Designing a minibinder against a death-on-curing family toxin

The surface this binder covers is mostly helical, with a hydrophobic patch of isoleucines, valines and methionines bordered by charged side chains. It belongs to a type II toxin-antitoxin system death-on-curing family toxin from Methanothrix sp. All structures and changes in binding described here are computed, and none is confirmed by measurement.

Target sequence: MDKVHAMAFDLKKGIIIIIHEDLIRRGGEVSGIRDEGTIDYILDKINGADDVFEKAAWALYMSRLHPFYDGNKRTAFVLAAMILRIYRYWIGKQDEEEIHQLLHKISNSDHECDVEDIKRWLKKKSRRWWATVQRTLYDYS

Starting binder, 73 residues in three helices: DEELYKKLKEFVDKGLEKFYESKKDKMKKRGISPDDSYLLAKFLFFDRFGDEVFASGNKELIKAFELLDALEF

In silico complex, binder last:
Amino acid sequence: MDKVHAMAFDLKKGIIIIIHEDLIRRGGEVSGIRDEGTIDYILDKINGADDVFEKAAWALYMSRLHPFYDGNKRTAFVLAAMILRIYRYWIGKQDEEEIHQLLHKISNSDHECDVEDIKRWLKKKSRRWWATVQRTLYDYS
Amino acid sequence: DEELYKKLKEFVDKGLEKFYESKKDKMKKRGISPDDSYLLAKFLFFDRFGDEVFASGNKELIKAFELLDALEF
Repeated sequence: MDKVHAMAFDLKKGIIIIIHEDLIRRGGEVSGIRDEGTIDYILDKINGADDVFEKAAWALYMSRLHPFYDGNKRTAFVLAAMILRIYRYWIGKQDEEEIHQLLHKISNSDHECDVEDIKRWLKKKSRRWWATVQRTLYDYS
Repeated sequence: DEELYKKLKEFVDKGLEKFYESKKDKMKKRGISPDDSYLLAKFLFFDRFGDEVFASGNKELIKAFELLDALEF
């Protein structure tokens, strides 16, 4: 396990907060934590998971828990993407619209949301780093 | 092309250094280790810069950026 995986295994609350603050600054939206306890809950789930796709699924699930006043879906997406990238998985820009539509469903409290379904979707859409490089080189030619 | 990639990498390396410096004190205040802080800054910079690259609509730049992004992680 390299140092990149060490950060993903021991995710700190400060990392989530920095991600959120950066996104709010870019978007000009209202900053602030609505429920810090839900951030603690998500951290426990992410850090306790053994599987990278489960970690990323819990990151996306955070959008349903609404820890922030604004930017919950975007923060959840960026955190999940970071976790995947740290473990050398990649979601292409062409798949981001589908991810945003999934996030709408996840954050909608009228729908049941199963972390296993999110995990399955992430496994389906994610690519290994090496496969991504080969595809990019092929498309460039 | 190879020349575009080299220019892009040079630009990104300089931009990342500046972005990290602008964030490092805030990250230190929140207890994030130096190694984790650099990795977080790198990820956030690539996310932000990638959005700008894709919005440009420049196909050659987008391809060069996708390769750089894939190789940097």

Every edit is on the binder. Each candidate is built from, and compared with, the best design so far, called the parent sequence.

Problem: Binder R30 touches target G14, I17 and I18 and pairs with E21, while binder D36 meets target M7, and L39 meets V4 and M7. What follows from R to Q at position 30, D to N at position 36 and L to A at position 39?

Solution: The candidate ranks about level, and the parent sequence stays. Q30 keeps G14 and I18, N36 keeps M7, and A39 loses contact. The E21 salt bridge and the leucine's packing seem dispensable in this combination.

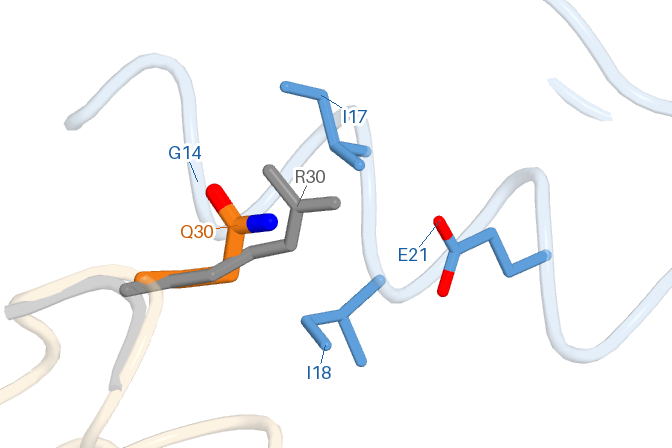
R to Q at position 30 near target G14, I17, I18 and E21, with the old side chain gray, the new one orange and target residues blue. Throughout, dashed lines are the polar contacts of just the one model drawn; the text follows the consensus of the predictions, so the two can differ.

Problem: How do I to E at position 32, D to Y at position 36 and E to A at position 60 fare? Binder I32 rests on target I15, D36 on target M7, and E60 has no lasting contact.

Solution: The calculation strongly disfavors them and finds no reliable binding arrangement. A charge against hydrophobic I15 is a plausible cause, as is tyrosine's bulk.

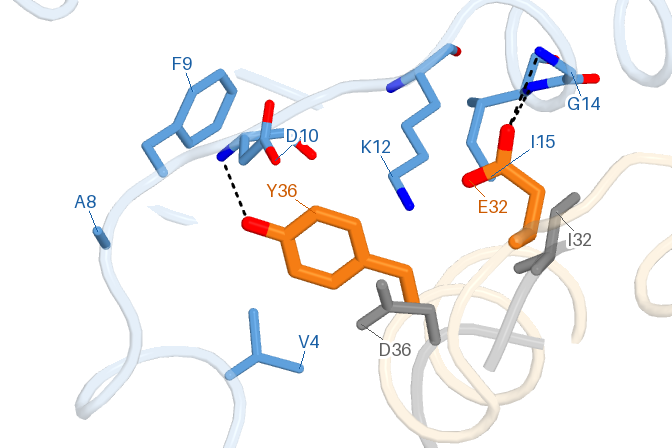
I to E at position 32 and D to Y at position 36, near target V4, K12 and I15.

Problem: Binder R48, in the second helix, pairs with target D22 but lies against positive target R26. What if R to K at position 48 joins R to A at position 30 and I to T at position 32, both beside the target's isoleucines?

Solution: This ranks worse. A30 reaches only G14, T32 still meets I15, and K48 loses the D22 bridge while staying against R26. Binder L40 also leaves I18, so thinner hydrophobic cover may contribute.

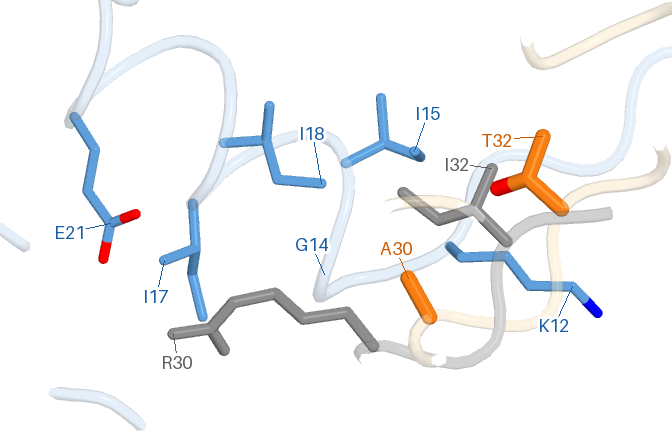
R to A at position 30 and I to T at position 32, near target G14, I15, I18 and E21.

Problem: Binder L40 sits on target I15, I18 and I19, and binder R30 covers neighboring G14, I17 and I18. What comes of R to P at position 30 with L to I at position 40?

Solution: The pair is disfavored. P30 loses contact and I40 misses I19, while binder K29 replaces K26 against target I18 and E21. Proline may distort the first helix, and isoleucine's branching may fit less well.

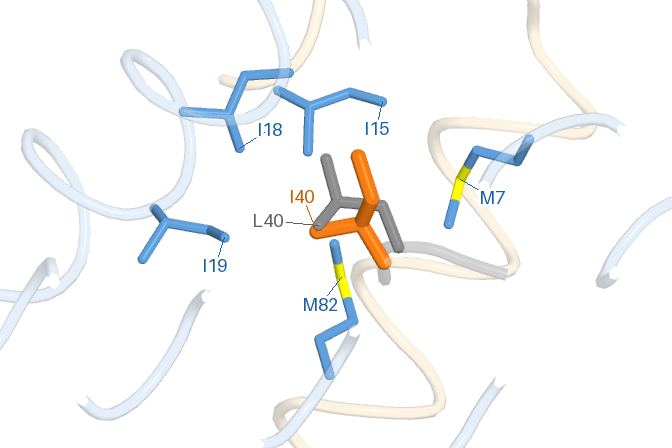
L to I at position 40, near target I15, I18 and I19.

Problem: Next to L40, binder L44 touches target I19 and D22, while third-helix K63 meets target D139 and Y140. How does the calculation treat L to V at position 40, L to E at position 44 and K to R at position 63?

Solution: It ranks them far worse. V40 retains only I15, E44 puts a negative charge beside D22, and R63 loses contact. Uncovering I19 while adding repulsion probably hurts.

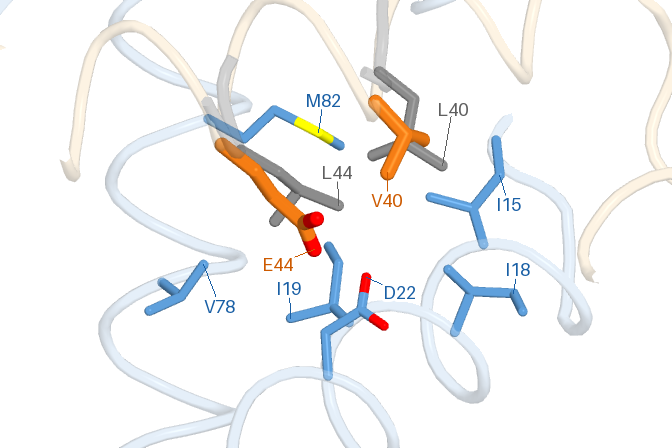
L to E at position 44 and L to V at position 40, near target I15, I18, I19 and D22.

Problem: Binder D47 and D51 form salt bridges with target R26 and R74, D51 also reaches K93, and D35 grazes target K3. What happens with D to V at position 35, D to P at position 47 and D to F at position 51?

Solution: The candidate ranks worse, and the binder shifts. P47 now meets target Q134 and Y138, F51 meets D139, and V35 has no lasting partner. The lost acids may have anchored the second helix, which proline could also bend.

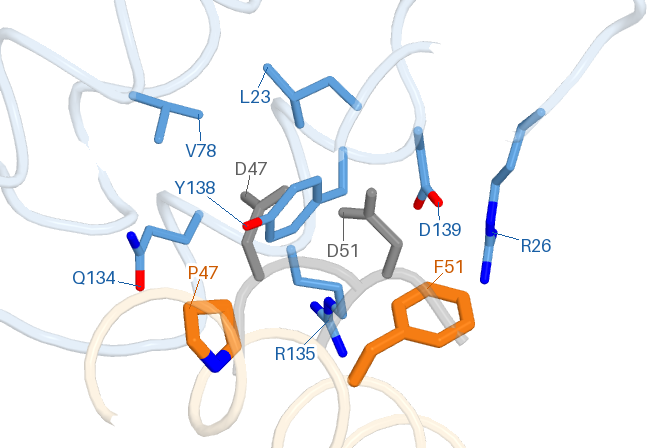
D to P at position 47 and D to F at position 51, with target R26, Q134, Y138 and D139.

Problem: Binder F43 lies on target V78, A81 and M82, L40 on the isoleucines, and L71 brushes target W129 and V133. Where do L to F at position 40, F to L at position 43 and L to T at position 71 lead?

Solution: They are disfavored. F40 adds M82, L43 trades V78 and A81 for R85, and T71 touches V133. Binder L44 loses I19 and D47 loses R26, suggesting that the redistributed bulk unseats the helix.

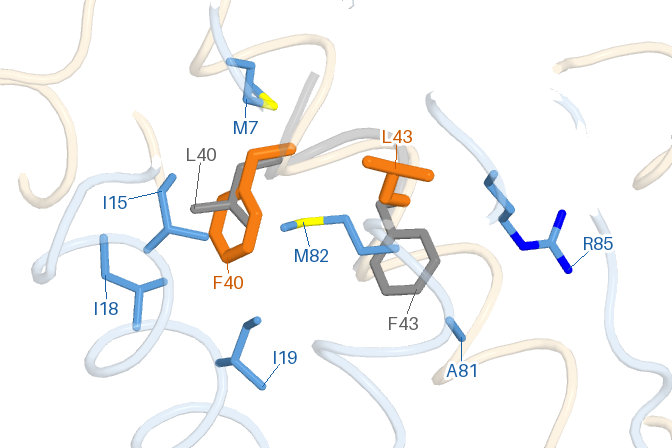
L to F at position 40 and F to L at position 43, near target I19, A81, M82 and R85.

Problem: What about F to Y at position 43, facing target V78, A81 and M82, with F to A at position 54, where the ring leans on target K93?

Solution: A worse ranking results. Y43 meets M82 and R85 instead, A54 loses contact, and binder D51 no longer pairs with K93. The hydroxyl may suit this nonpolar spot poorly, but the missing ring could matter as much.

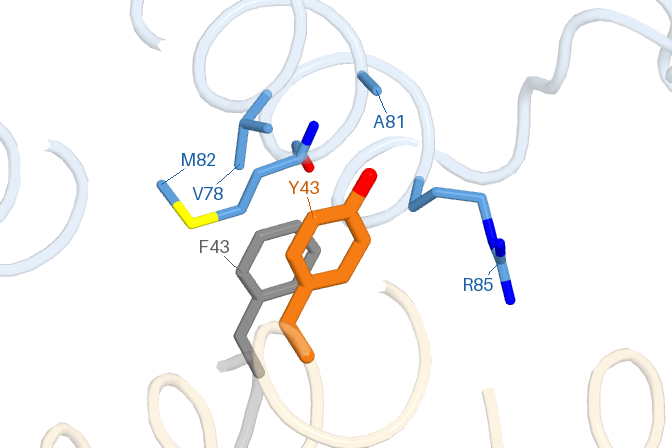
F to Y at position 43, near target V78, A81, M82 and R85.

Problem: Binder A70 touches target V133 and hydrogen-bonds to W129 through the backbone, and L71 skims both. How do A to M at position 70 and L to Y at position 71 fare with F to W at position 43, over target V78, A81 and M82?

Solution: The calculation disfavors the set. W43 keeps those partners, M70 lies against W129 and V133, and Y71 has no steady partner. Binder D47 loses target R74 and D51 loses R26, perhaps because larger side chains displace the helices.

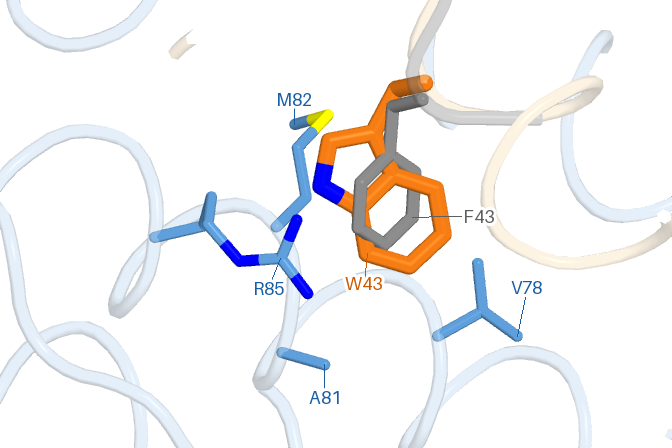
F to W at position 43, near target V78, A81 and M82.

Problem: Binder D36 contacts target M7, L40 the isoleucines and F54 target K93. What is the effect of D to N at position 36, L to N at position 40 and F to E at position 54?

Solution: The candidate ranks far worse, with no dependable placement on the target. N36 is tolerated in the first candidate, so suspicion falls on polar N40 in the hydrophobic patch or on the loss of F54.

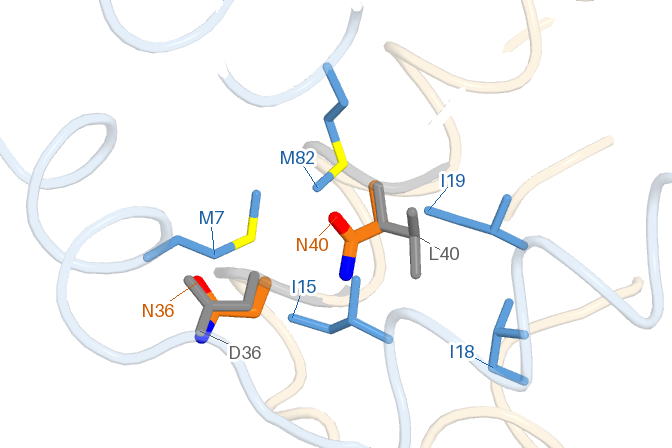
L to N at position 40 and D to N at position 36, laid onto the parent sequence's pose near target M7, I15, I18 and I19.

Problem: Binder L67 covers target T136 and L137, K63 meets D139 and Y140, and D36 meets M7. What do D to I at position 36, K to W at position 63 and L to Q at position 67 bring?

Solution: They rank worse. I36 keeps M7, but W63 and Q67 touch only L137, and binder F43 slips off V78. The third helix probably loses some hold on the target's C-terminal end.

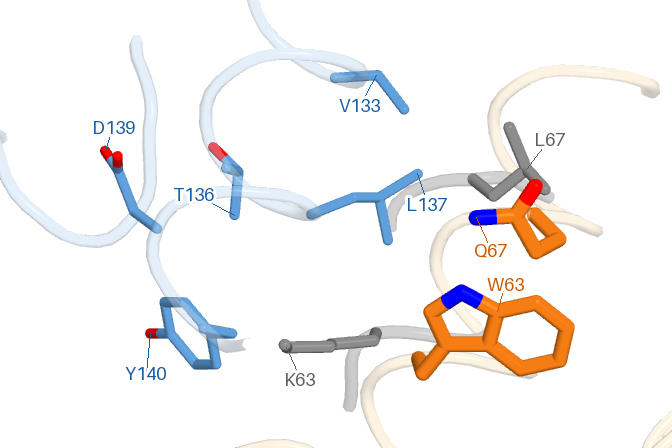
L to Q at position 67 and K to W at position 63, near target T136, L137, D139 and Y140.

Problem: How does L to Y at position 40, on target I15, I18 and I19, combine with K to R at position 63, beside target D139 and Y140?

Solution: The combination is strongly disfavored. Both positions keep those partners and Y40 adds M82, but binder L44 leaves I19 and D47 loses both arginines. The resemblance to F40 suggests that a ring here crowds the interface, though R63 is not cleared.

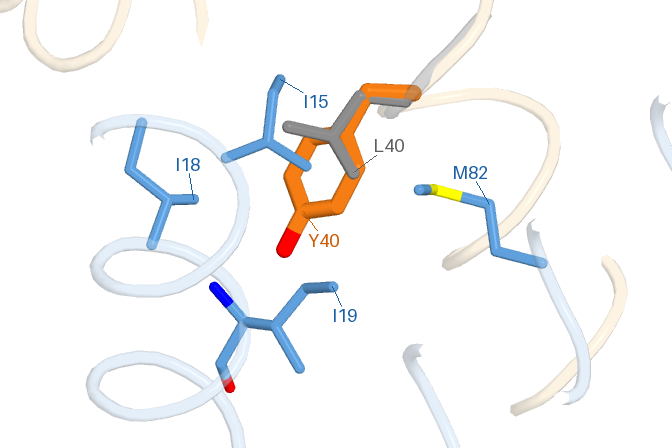
L to Y at position 40, near target I15, I18, I19 and M82.

Problem: Binder R48 pairs with target D22 next to positive R26, and binder F54 rests on target K93. What results from R to E at position 48 with F to Y at position 54?

Solution: This ranks far better and becomes the parent sequence. E48 forms salt bridges with target R25 and R26, while Y54 stays on K93. Turning repulsion into attraction likely outweighs the new clash of charge with D22, although tyrosine may contribute.

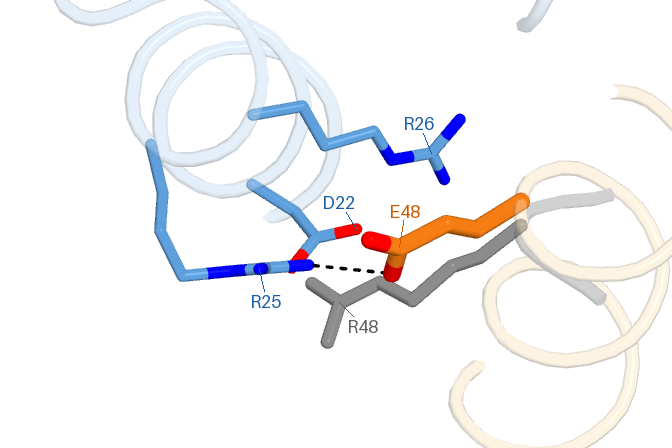
R to E at position 48, near target D22, R25 and R26.

Problem: Binder L44 touches target I19 and D22, with a backbone hydrogen bond to R26, while binder E2 and A64 graze target Y140. What follows from E to Q at position 2, L to Y at position 44 and A to F at position 64?

Solution: The calculation strongly disfavors them and cannot place the binder with confidence. Either new ring may be too large for its space.

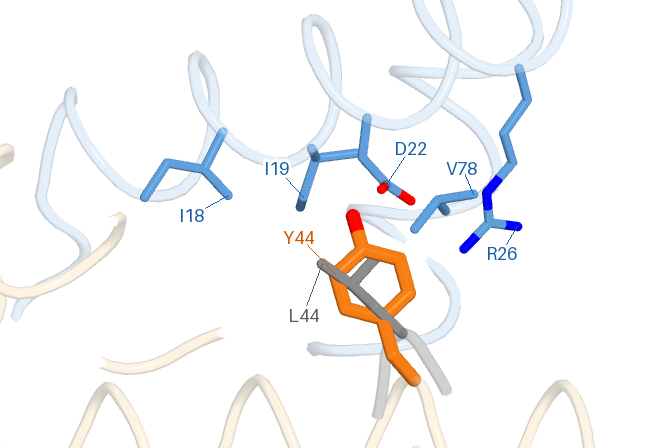
L to Y at position 44, near target I19, D22 and R26.

Problem: Binder D1 hydrogen-bonds to target Y140 through the backbone, E48 bridges to target R25 and R26, and A55 has no lasting contact. How do D to S at position 1, E to Q at position 48 and A to G at position 55 compare?

Solution: They rank worse. S1 keeps its bond, but Q48 exchanges the salt bridges for a hydrogen bond to R26. That points to the value of negative charge here, though glycine may also loosen the helix.

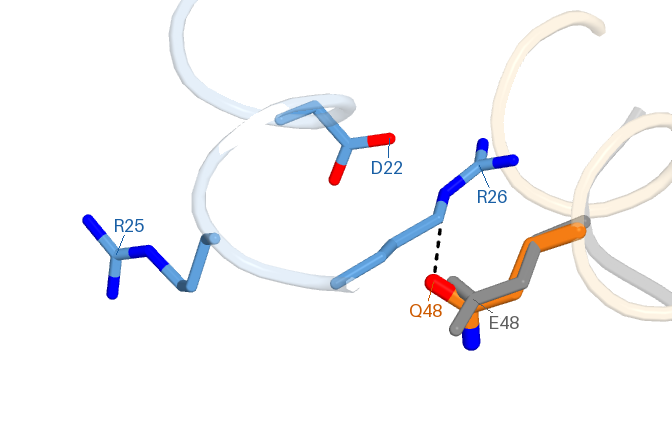
E to Q at position 48, near target D22, R25 and R26.

Problem: Binder K26 and R30 both touch target I18 and pair with E21, and D1 bonds to target Y140. What comes of D to S at position 1, K to R at position 26 and R to Q at position 30?

Solution: The candidate is favored and becomes the parent sequence. S1 and binder R26 preserve the earlier contacts, and Q30 covers target G14, I17 and I18 without bridging to E21. These contacts do not explain the gain.

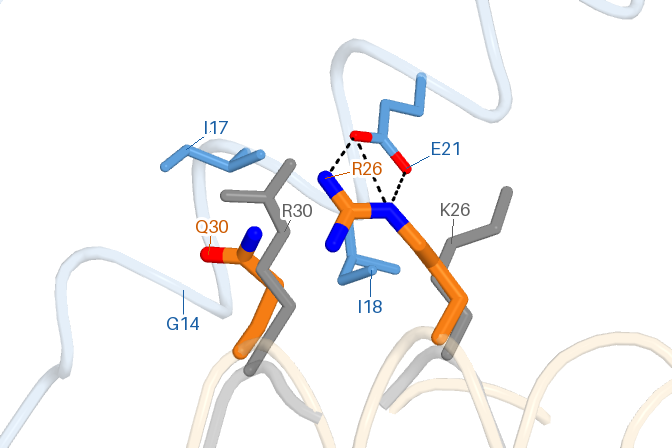
R to Q at position 30 and K to R at position 26, near target G14, I17, I18 and E21.

This design, carrying S1, R26, Q30, E48 and Y54, is the overall best and ranks far better than the start, with a confidently predicted interface.

Final sequence: SEELYKKLKEFVDKGLEKFYESKKDRMKKQGISPDDSYLLAKFLFFDEFGDEVYASGNKELIKAFELLDALEF

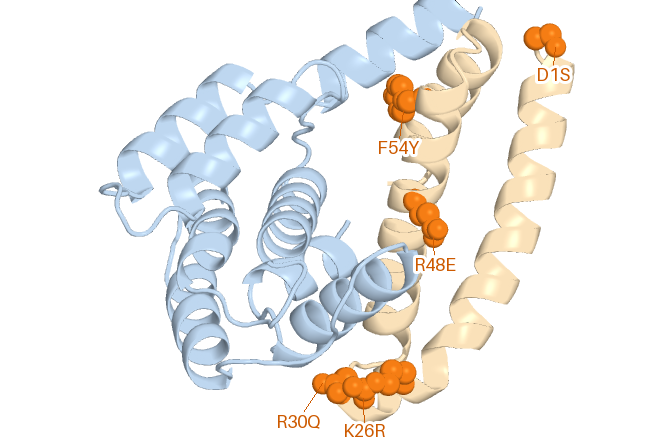
The final complex, with the target pale blue, the binder pale orange and side chains that differ from the start as orange spheres.

Since edits always come in groups, single-position preferences are inferences. The predictions favor a close-fitting hydrophobic center: binder L40 and L44 on the target's isoleucines, I32 against I15, and F43 over V78, A81 and M82. Beside it, they favor acids at binder positions 47, 48 and 51, facing target R25, R26 and R74, and an aromatic ring at 54 against K93.

At the edges, they favor keeping binder K63 and L67 on the target's C-terminal end, a positive residue at 26 for target E21, and a side chain at 30 long enough to cover I18, which need not be charged. They disfavor candidates that put polar groups or oversized rings in the center, proline in the contacting helices, or a positive or neutral residue in place of the glutamate at position 48.